Refining a minibinder against a Txe/YoeB family toxin

The target was a Txe/YoeB family addiction module toxin from Flavobacteriales. The site lay across two of its helices, its first strand and a nearby loop, and the binder was a helical protein of 71 residues. All structures and binding outcomes described here were computed rather than measured.

Target sequence: MEIVFTIQAKEDLVFWKKSGIISVQNKISRMLEEISVNPHSLIGIGKPEKLKHNFSGCFSRRITVEHRLIYKVEREEIIILALRFHY

Starting binder: MKAYKLITLLLFGENMTLEEVIKEVVKFYEELVKQGASPEELRRGANVAADVLDIFEMMEAEKEKEKKKKQ

A model of the two together, with the target as the first chain:
């Protein structure tokens, strides 16, 4: 299953590049690998959880206290929606 | 190499020139062809290549903004 990025997600990745925070960069890379292997897992880095209501098919993983990785799992692809902020 | 690994290499690895980025994209496509990728898989690979180039352009634009702020 292929991982794709929205424009917002690409902007957020550039933000994390500029941050220079290596531990966060490594954590994001490892999260993406876990998501690629098992997109619906509720076990893994950042404590994945399924979002409810208007976010059906969406999951959240914690990058930091203030920032989340949000992704949607569809039939043939995993859409990374955002990697910043606590929505 | 999976598509998202190419993007993370670009973002979180050593700074890469455009030539180096293009070489990595070419390697990615060569691997897909060698493994017998279907036309659909090759099309998805093209979307990955586009994403990689978009991110490279965004990073170059950020470098230009930093230069102007220091002037």
């Amino acid at each position: 299953m292929e991982i794709v990025f929205t424009i917002q997600a690409k902007e957020d990745l550039v933000f994390w590049k500029k941050s220079g925070i290596i531990s966060v960069q490594n954590k994001i890379s490892r999260m993406l690998e876990e998501i690629s292997v098992n997109p619906h897992s509720l076990i893994g880095i950042g404590k994945p959880e399924k979002l409810k209501h208007n976010f059906s098919g969406c999951f959240s993983r914690r990058i930091t206290v203030e920032h989340r990785l949000i992704y949607k799992v569809e039939r043939e692809e995993i859409i990374i929606l955002a990697l910043r902020f606590h929505y | 190499m999976k598509a998202y690994k190419l993007i993370t290499l670009l973002l979180f690895g050593e700074n890469m020139t455009l030539e180096e980025v293009i070489k990595e994209v070419v390697k990615f496509y060569e691997e897909l062809v060698k493994q017998g990728a279907s036309p659909e898989e090759l099309r998805r690979g093209a979307n990955v290549a586009a994403d990689v180039l978009d991110i490279f352009e965004m990073m170059e634009a950020e470098k230009e903004k930093e230069k102007k702020k220091k002037q």

The site offered nonpolar side chains such as the target's Phe5, Leu13, Val14 and Leu32, among charged ones such as Glu2, Lys10, Lys17, Lys18 and Glu76. Each round applied one or more swaps to the reference, the best binder so far.

The first round made Phe12His in the binder's first helix, where the phenylalanine lay against the target's Trp16, Lys17 and Gln25. Predicted affinity improved greatly, and this became the reference. His12 hydrogen-bonded to the target's Asn26 and Ser29 and made a backbone hydrogen bond to Lys17, while the binder's Ala3 gained one to the target's Glu2. Histidine probably suited this polar patch because its ring, unlike phenylalanine's, can donate and accept hydrogen bonds.

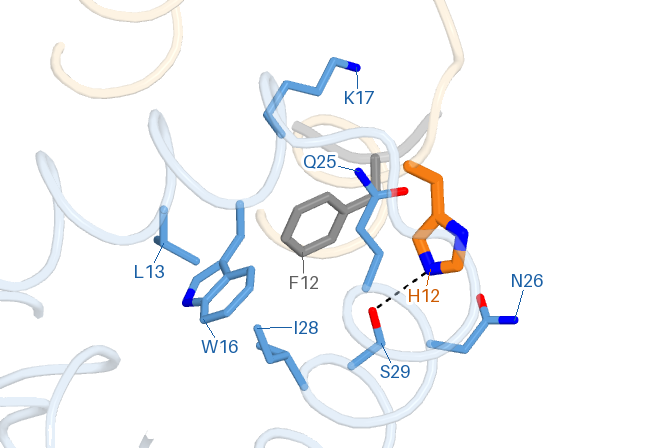
Phe12His near the target's Lys17, Asn26 and Ser29, with the old side chain gray, the new one orange and target residues blue. In every panel, a dashed line is a polar contact in that particular model; the text goes by what most predictions agree on, which may be fewer bonds.

Round two combined Tyr4Leu, Ile7Met and Leu11Tyr along the same helix. Tyr4 had rested on the target's Leu32 and Glu33, Ile7 on Phe5, Leu13 and Leu32, and Leu11 on Trp16, Lys17, Gln25 and Ile28. The variant was predicted to bind far more loosely and was set aside. It could not be placed reliably on the target, perhaps because so much of the helix's nonpolar face had been reshaped.

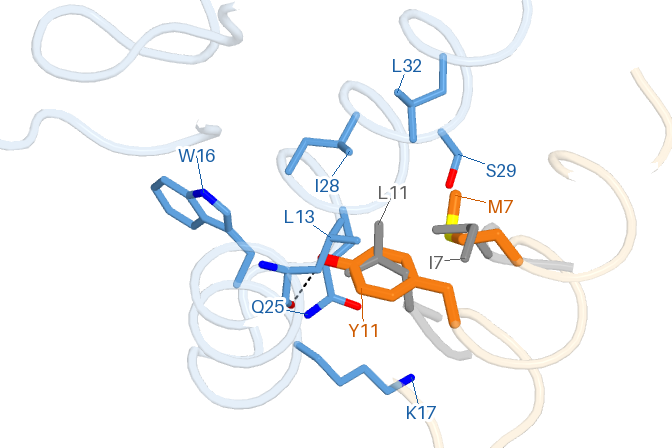
Leu11Tyr and Ile7Met near the target's Leu13, Trp16, Ile28 and Leu32.

Round three paired Leu11Tyr with Lys2Asn and Tyr4Phe. Lys2 had only grazed the target's Glu2 and Ser36, and the other two held the contacts just described. The set was predicted to be highly detrimental. Phe4 kept tyrosine's partners and Asn2 had none, while Tyr11 no longer reached the target's Trp16 or Ile28. Its ring may have been too bulky, though it was never tested alone.

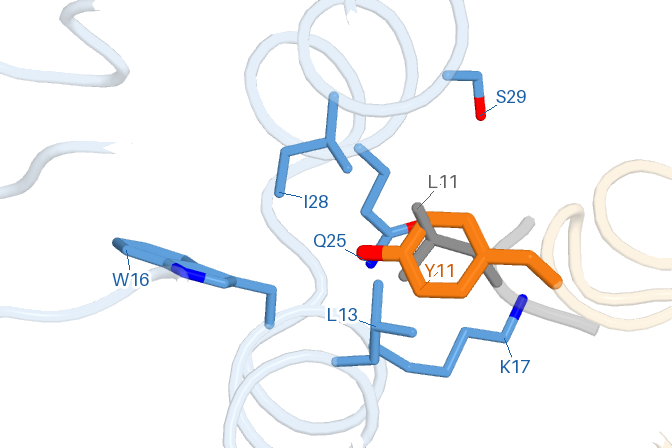
Leu11Tyr near the target's Leu13, Lys17, Gln25 and Ile28.

Round four brought Arg44Thr, Met58Asp and Glu66Tyr to the third helix. Arg44 and Glu66 had formed salt bridges with the target's Glu76 and Lys18, and Met58 had covered its Ile7, Lys10, Glu11 and Val14. Together the swaps produced a large predicted loss, with no dependable arrangement of the complex. Removing charge pairs and putting a carboxylate beside the target's Glu11 could both have contributed.

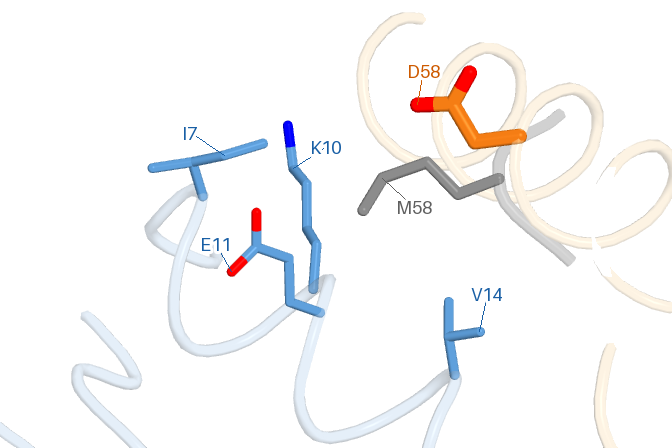
Met58Asp, overlaid on the earlier pose, with the target's Ile7, Lys10, Glu11 and Val14.

Round five tried Gly13Tyr in a loop and Phe28Tyr in the second helix. Gly13 had brushed the target's Lys17 and Gln25, and Phe28 had leaned on its Glu2. The pair made a tighter binder in the prediction, and both were kept. Tyr13 made a backbone hydrogen bond to Lys17, and Tyr28 added a hydrogen bond to Glu2, plausibly because its hydroxyl complemented the carboxylate. This round could not divide the credit.

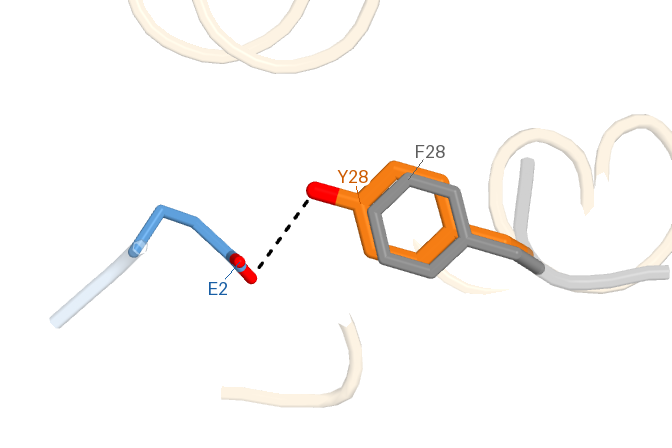
Phe28Tyr beside the target's Glu2.

Round six introduced Tyr4Trp, Leu10Phe and Glu62Phe. Tyr4 had touched the target's Leu32, Glu33 and Ser36, Leu10 had a backbone hydrogen bond to Lys17, and Glu62 lay on Val14 and paired with Lys18. Predicted affinity fell sharply. Trp4 additionally reached the target's Ile3, but Leu10's hydrogen bond and Glu62's salt bridge vanished, and the binder's Ile7 left the target's Leu13 and Leu32. The larger rings may have disturbed the first helix's seating.

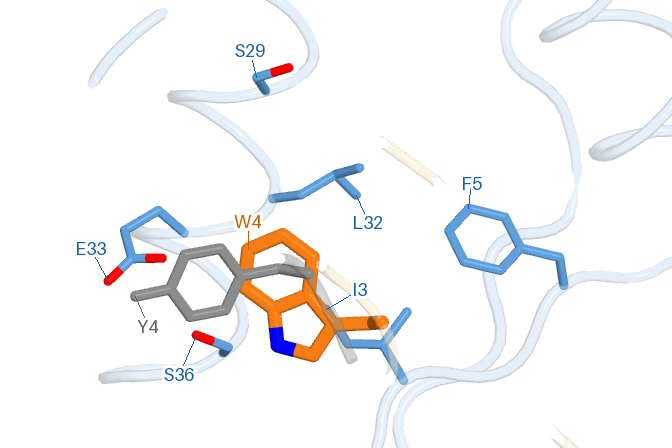
Tyr4Trp near the target's Ile3, Leu32, Glu33 and Ser36.

Round seven made Tyr4Arg, Ile55Tyr and Met58Ser. Tyr4 sat as before, Ile55 against the target's Phe5 and Lys10, and Met58 against Lys10, Glu11 and Val14. The binder was expected to be much looser, and its position was uncertain. Charge, bulk and a small polar group had replaced residues that shielded nonpolar surface, and any could have been responsible.

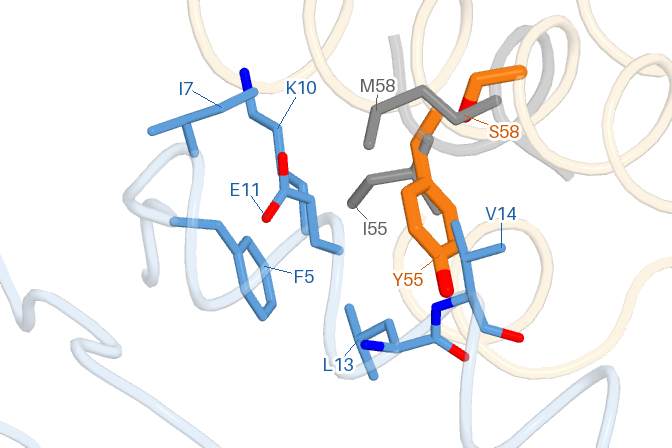
Ile55Tyr and Met58Ser, overlaid on the earlier pose, with the target's Phe5, Lys10 and Val14.

Round eight combined Glu14Asp, Asp51Ala and Asp54Tyr. Glu14 had paired with the target's Lys17, both aspartates with Lys10, and Asp51 had also hydrogen-bonded to the backbone of Phe5. These swaps were predicted to harm binding severely. No trustworthy complex emerged, plausibly because Lys10 had lost its acidic partners.

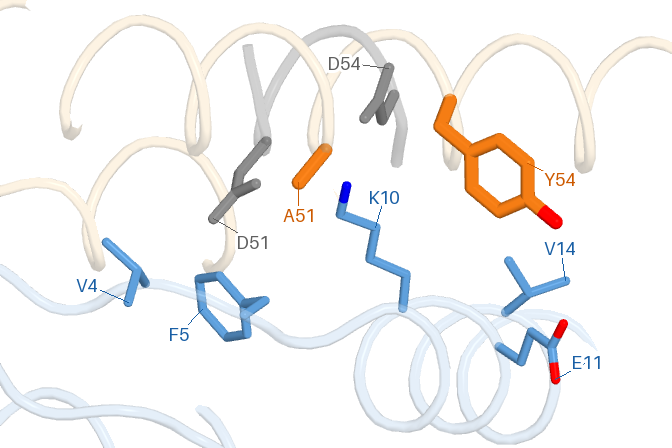
Asp51Ala and Asp54Tyr near the target's Phe5 and Lys10.

Round nine tested Asp54Trp and Glu62Arg, at residues that formed salt bridges with the target's Lys10 and Lys18, respectively. They produced a large computed loss, again without a credible placement. Tryptophan could not balance a lysine's charge, and arginine would be expected to repel one.

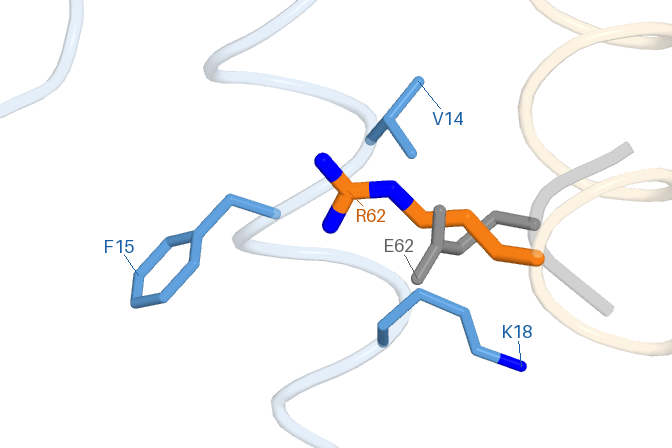
Glu62Arg near the target's Val14 and Lys18.

Round ten joined Glu14Asp to Leu32Lys. Glu14 had paired with the target's Lys17, whereas the binder's Leu32 had no lasting contact. The predicted binder was neither tighter nor looser, so the reference stayed. Asp14 kept its salt bridge, and Lys32 formed one with the target's Glu2. Exposed ion pairs often add little, since both charges are already well solvated.

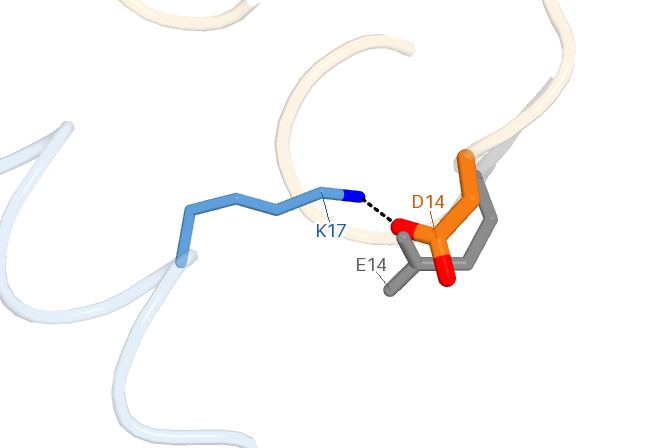
Glu14Asp beside the target's Lys17.

Round eleven made only Tyr28Ile, replacing the ring that touched and hydrogen-bonded to the target's Glu2. Predicted affinity diminished. Ile28 made no stable contact, and the binder's Ala3 also lost its bond to Glu2. Isoleucine presumably lacked both the reach and the hydroxyl to hold this residue.

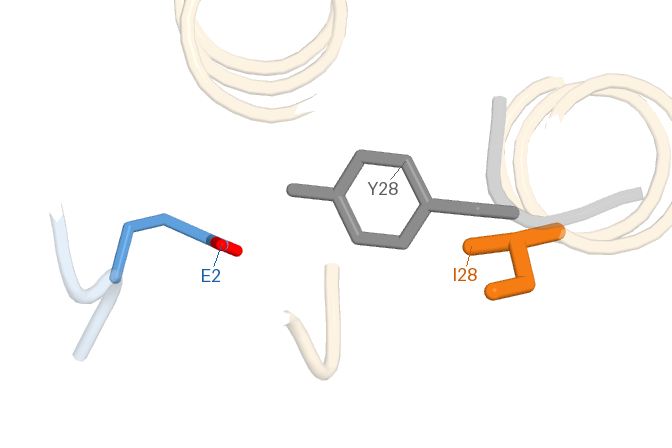
Tyr28Ile beside the target's Glu2.

Round twelve combined Thr8Ala, Glu14Asp and Met16Leu. Thr8 had touched the target's Ser29, Glu14 had paired with Lys17, and Met16 had no persistent partner. The variant was predicted to be tighter and became the reference, carrying all three swaps. Ala8 scarcely met Ser29, Asp14 kept its salt bridge, and Leu16 stayed clear of the target. The contacts did not explain the gain.

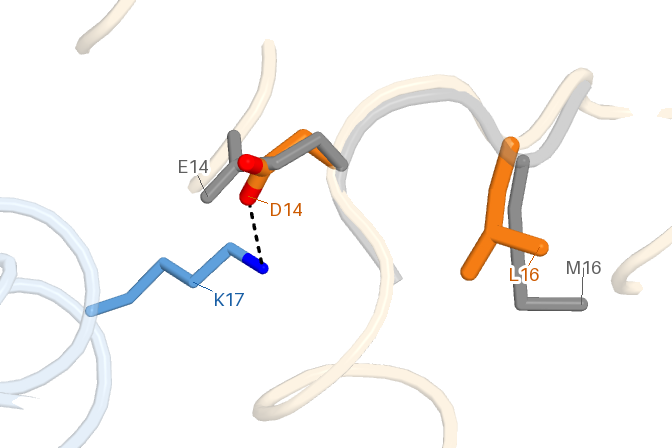
Glu14Asp and Met16Leu, with the target's Lys17.

Round thirteen made Lys70Asn at the end of the third helix, where the lysine had no regular contact. The swap was predicted to be neutral and was not adopted. Asn70 was probably too distant from the target to matter.

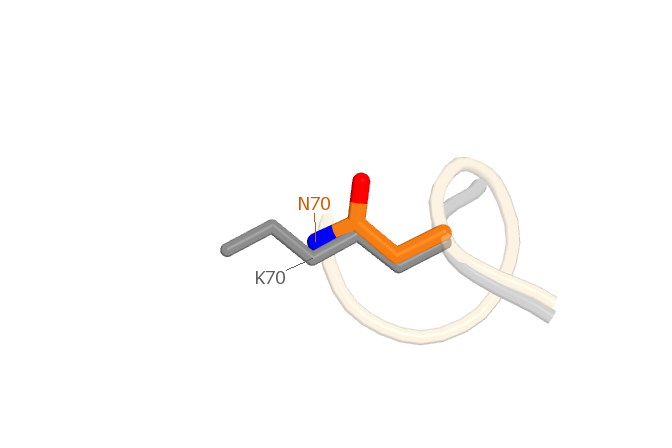
Lys70Asn, with no target residue close enough to draw.

Round fourteen tried Lys2Gln, Leu10Lys and Arg44Val. Lys2 had skimmed the target's Glu2, Leu10 had bonded to Lys17 through the backbone, and Arg44 had paired with Glu76. They produced a large loss in predicted binding. Gln2 hydrogen-bonded to the target's Ser36 and the binder's Lys10 kept the backbone bond, but Val44 met Glu2 instead of Glu76. The missing salt bridge may have mattered, as may the binder's Ile7 parting from the target's Leu13 and Leu32.

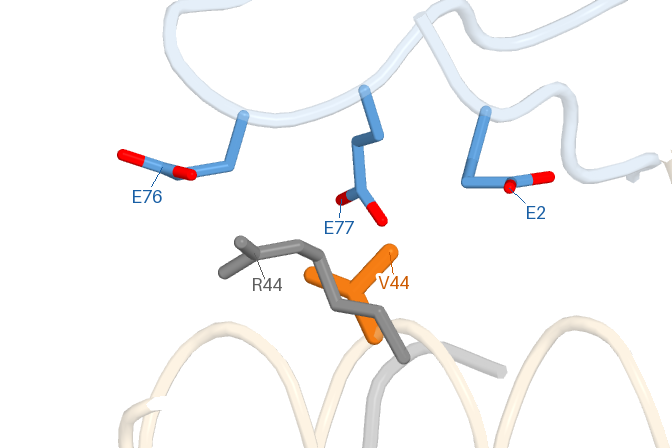
Arg44Val with the target's Glu2, Glu76 and Glu77.

Round fifteen made Lys2Leu and Ile55Val. Lys2 had lightly met the target's Glu2, and Ile55 had rested on Phe5 and Lys10. The pair gave a looser binder in the prediction. Leu2 touched nothing consistently, Val55 exchanged Phe5 for Leu13, and Ala3 lost its bond to Glu2. Either the shorter side chain or the lost charge could have been the cause.

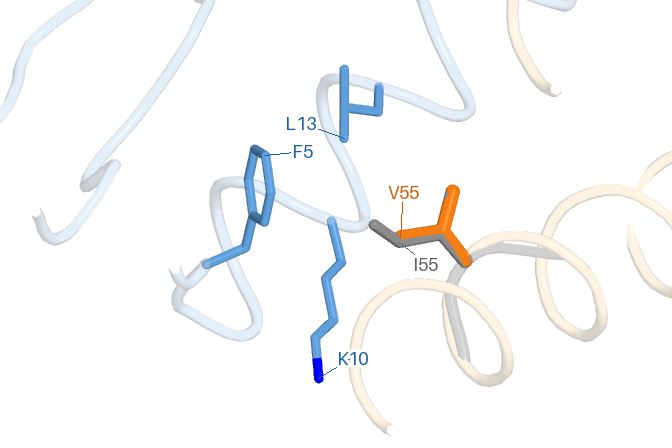
Ile55Val near the target's Phe5, Lys10 and Leu13.

Round sixteen tested Leu9Met and Leu32Lys, neither leucine having a sustained target contact. Predicted affinity was retained, and the reference stood. Met9 stayed out of the interface, while Lys32 again paired with the target's Glu2 without evident benefit.

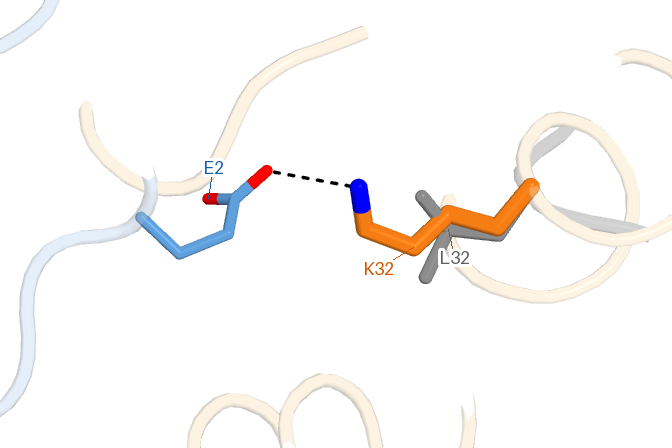
Leu32Lys beside the target's Glu2.

The best design was therefore that of round twelve, carrying Thr8Ala, Phe12His, Gly13Tyr, Glu14Asp, Met16Leu and Phe28Tyr. It was predicted to bind far better than the start, with a confidently modelled interface.

Final binder: MKAYKLIALLLHYDNLTLEEVIKEVVKYYEELVKQGASPEELRRGANVAADVLDIFEMMEAEKEKEKKKKQ

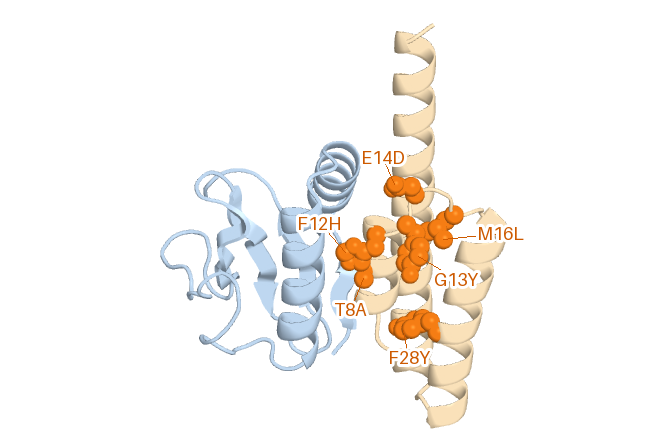
The final complex, with the target pale blue, the binder pale orange and side chains differing from the start as orange spheres.

The predictions favored a binder with close-fitting nonpolar contacts and matched polar ones. The clearest preferences, from single swaps, were histidine at binder position 12, facing the target's Asn26 and Ser29, and tyrosine over isoleucine at 28, facing Glu2. Evidence from combined swaps favored keeping the binder's Tyr4 and its aliphatic Ile7, Leu11, Ile55 and Met58 over the target's Phe5, Leu13, Val14, Ile28 and Leu32. It also favored acids at binder positions 51 and 54 for the target's Lys10, at 14 for Lys17 and at 62 and 66 for Lys18, with arginine at 44 for Glu76. The predictions disfavored sets of swaps that removed or reversed those charges, resized the nonpolar residues or cost the binder's Ala3 its backbone bond to the target's Glu2, and they gave no evident reward for an extra salt bridge from position 32.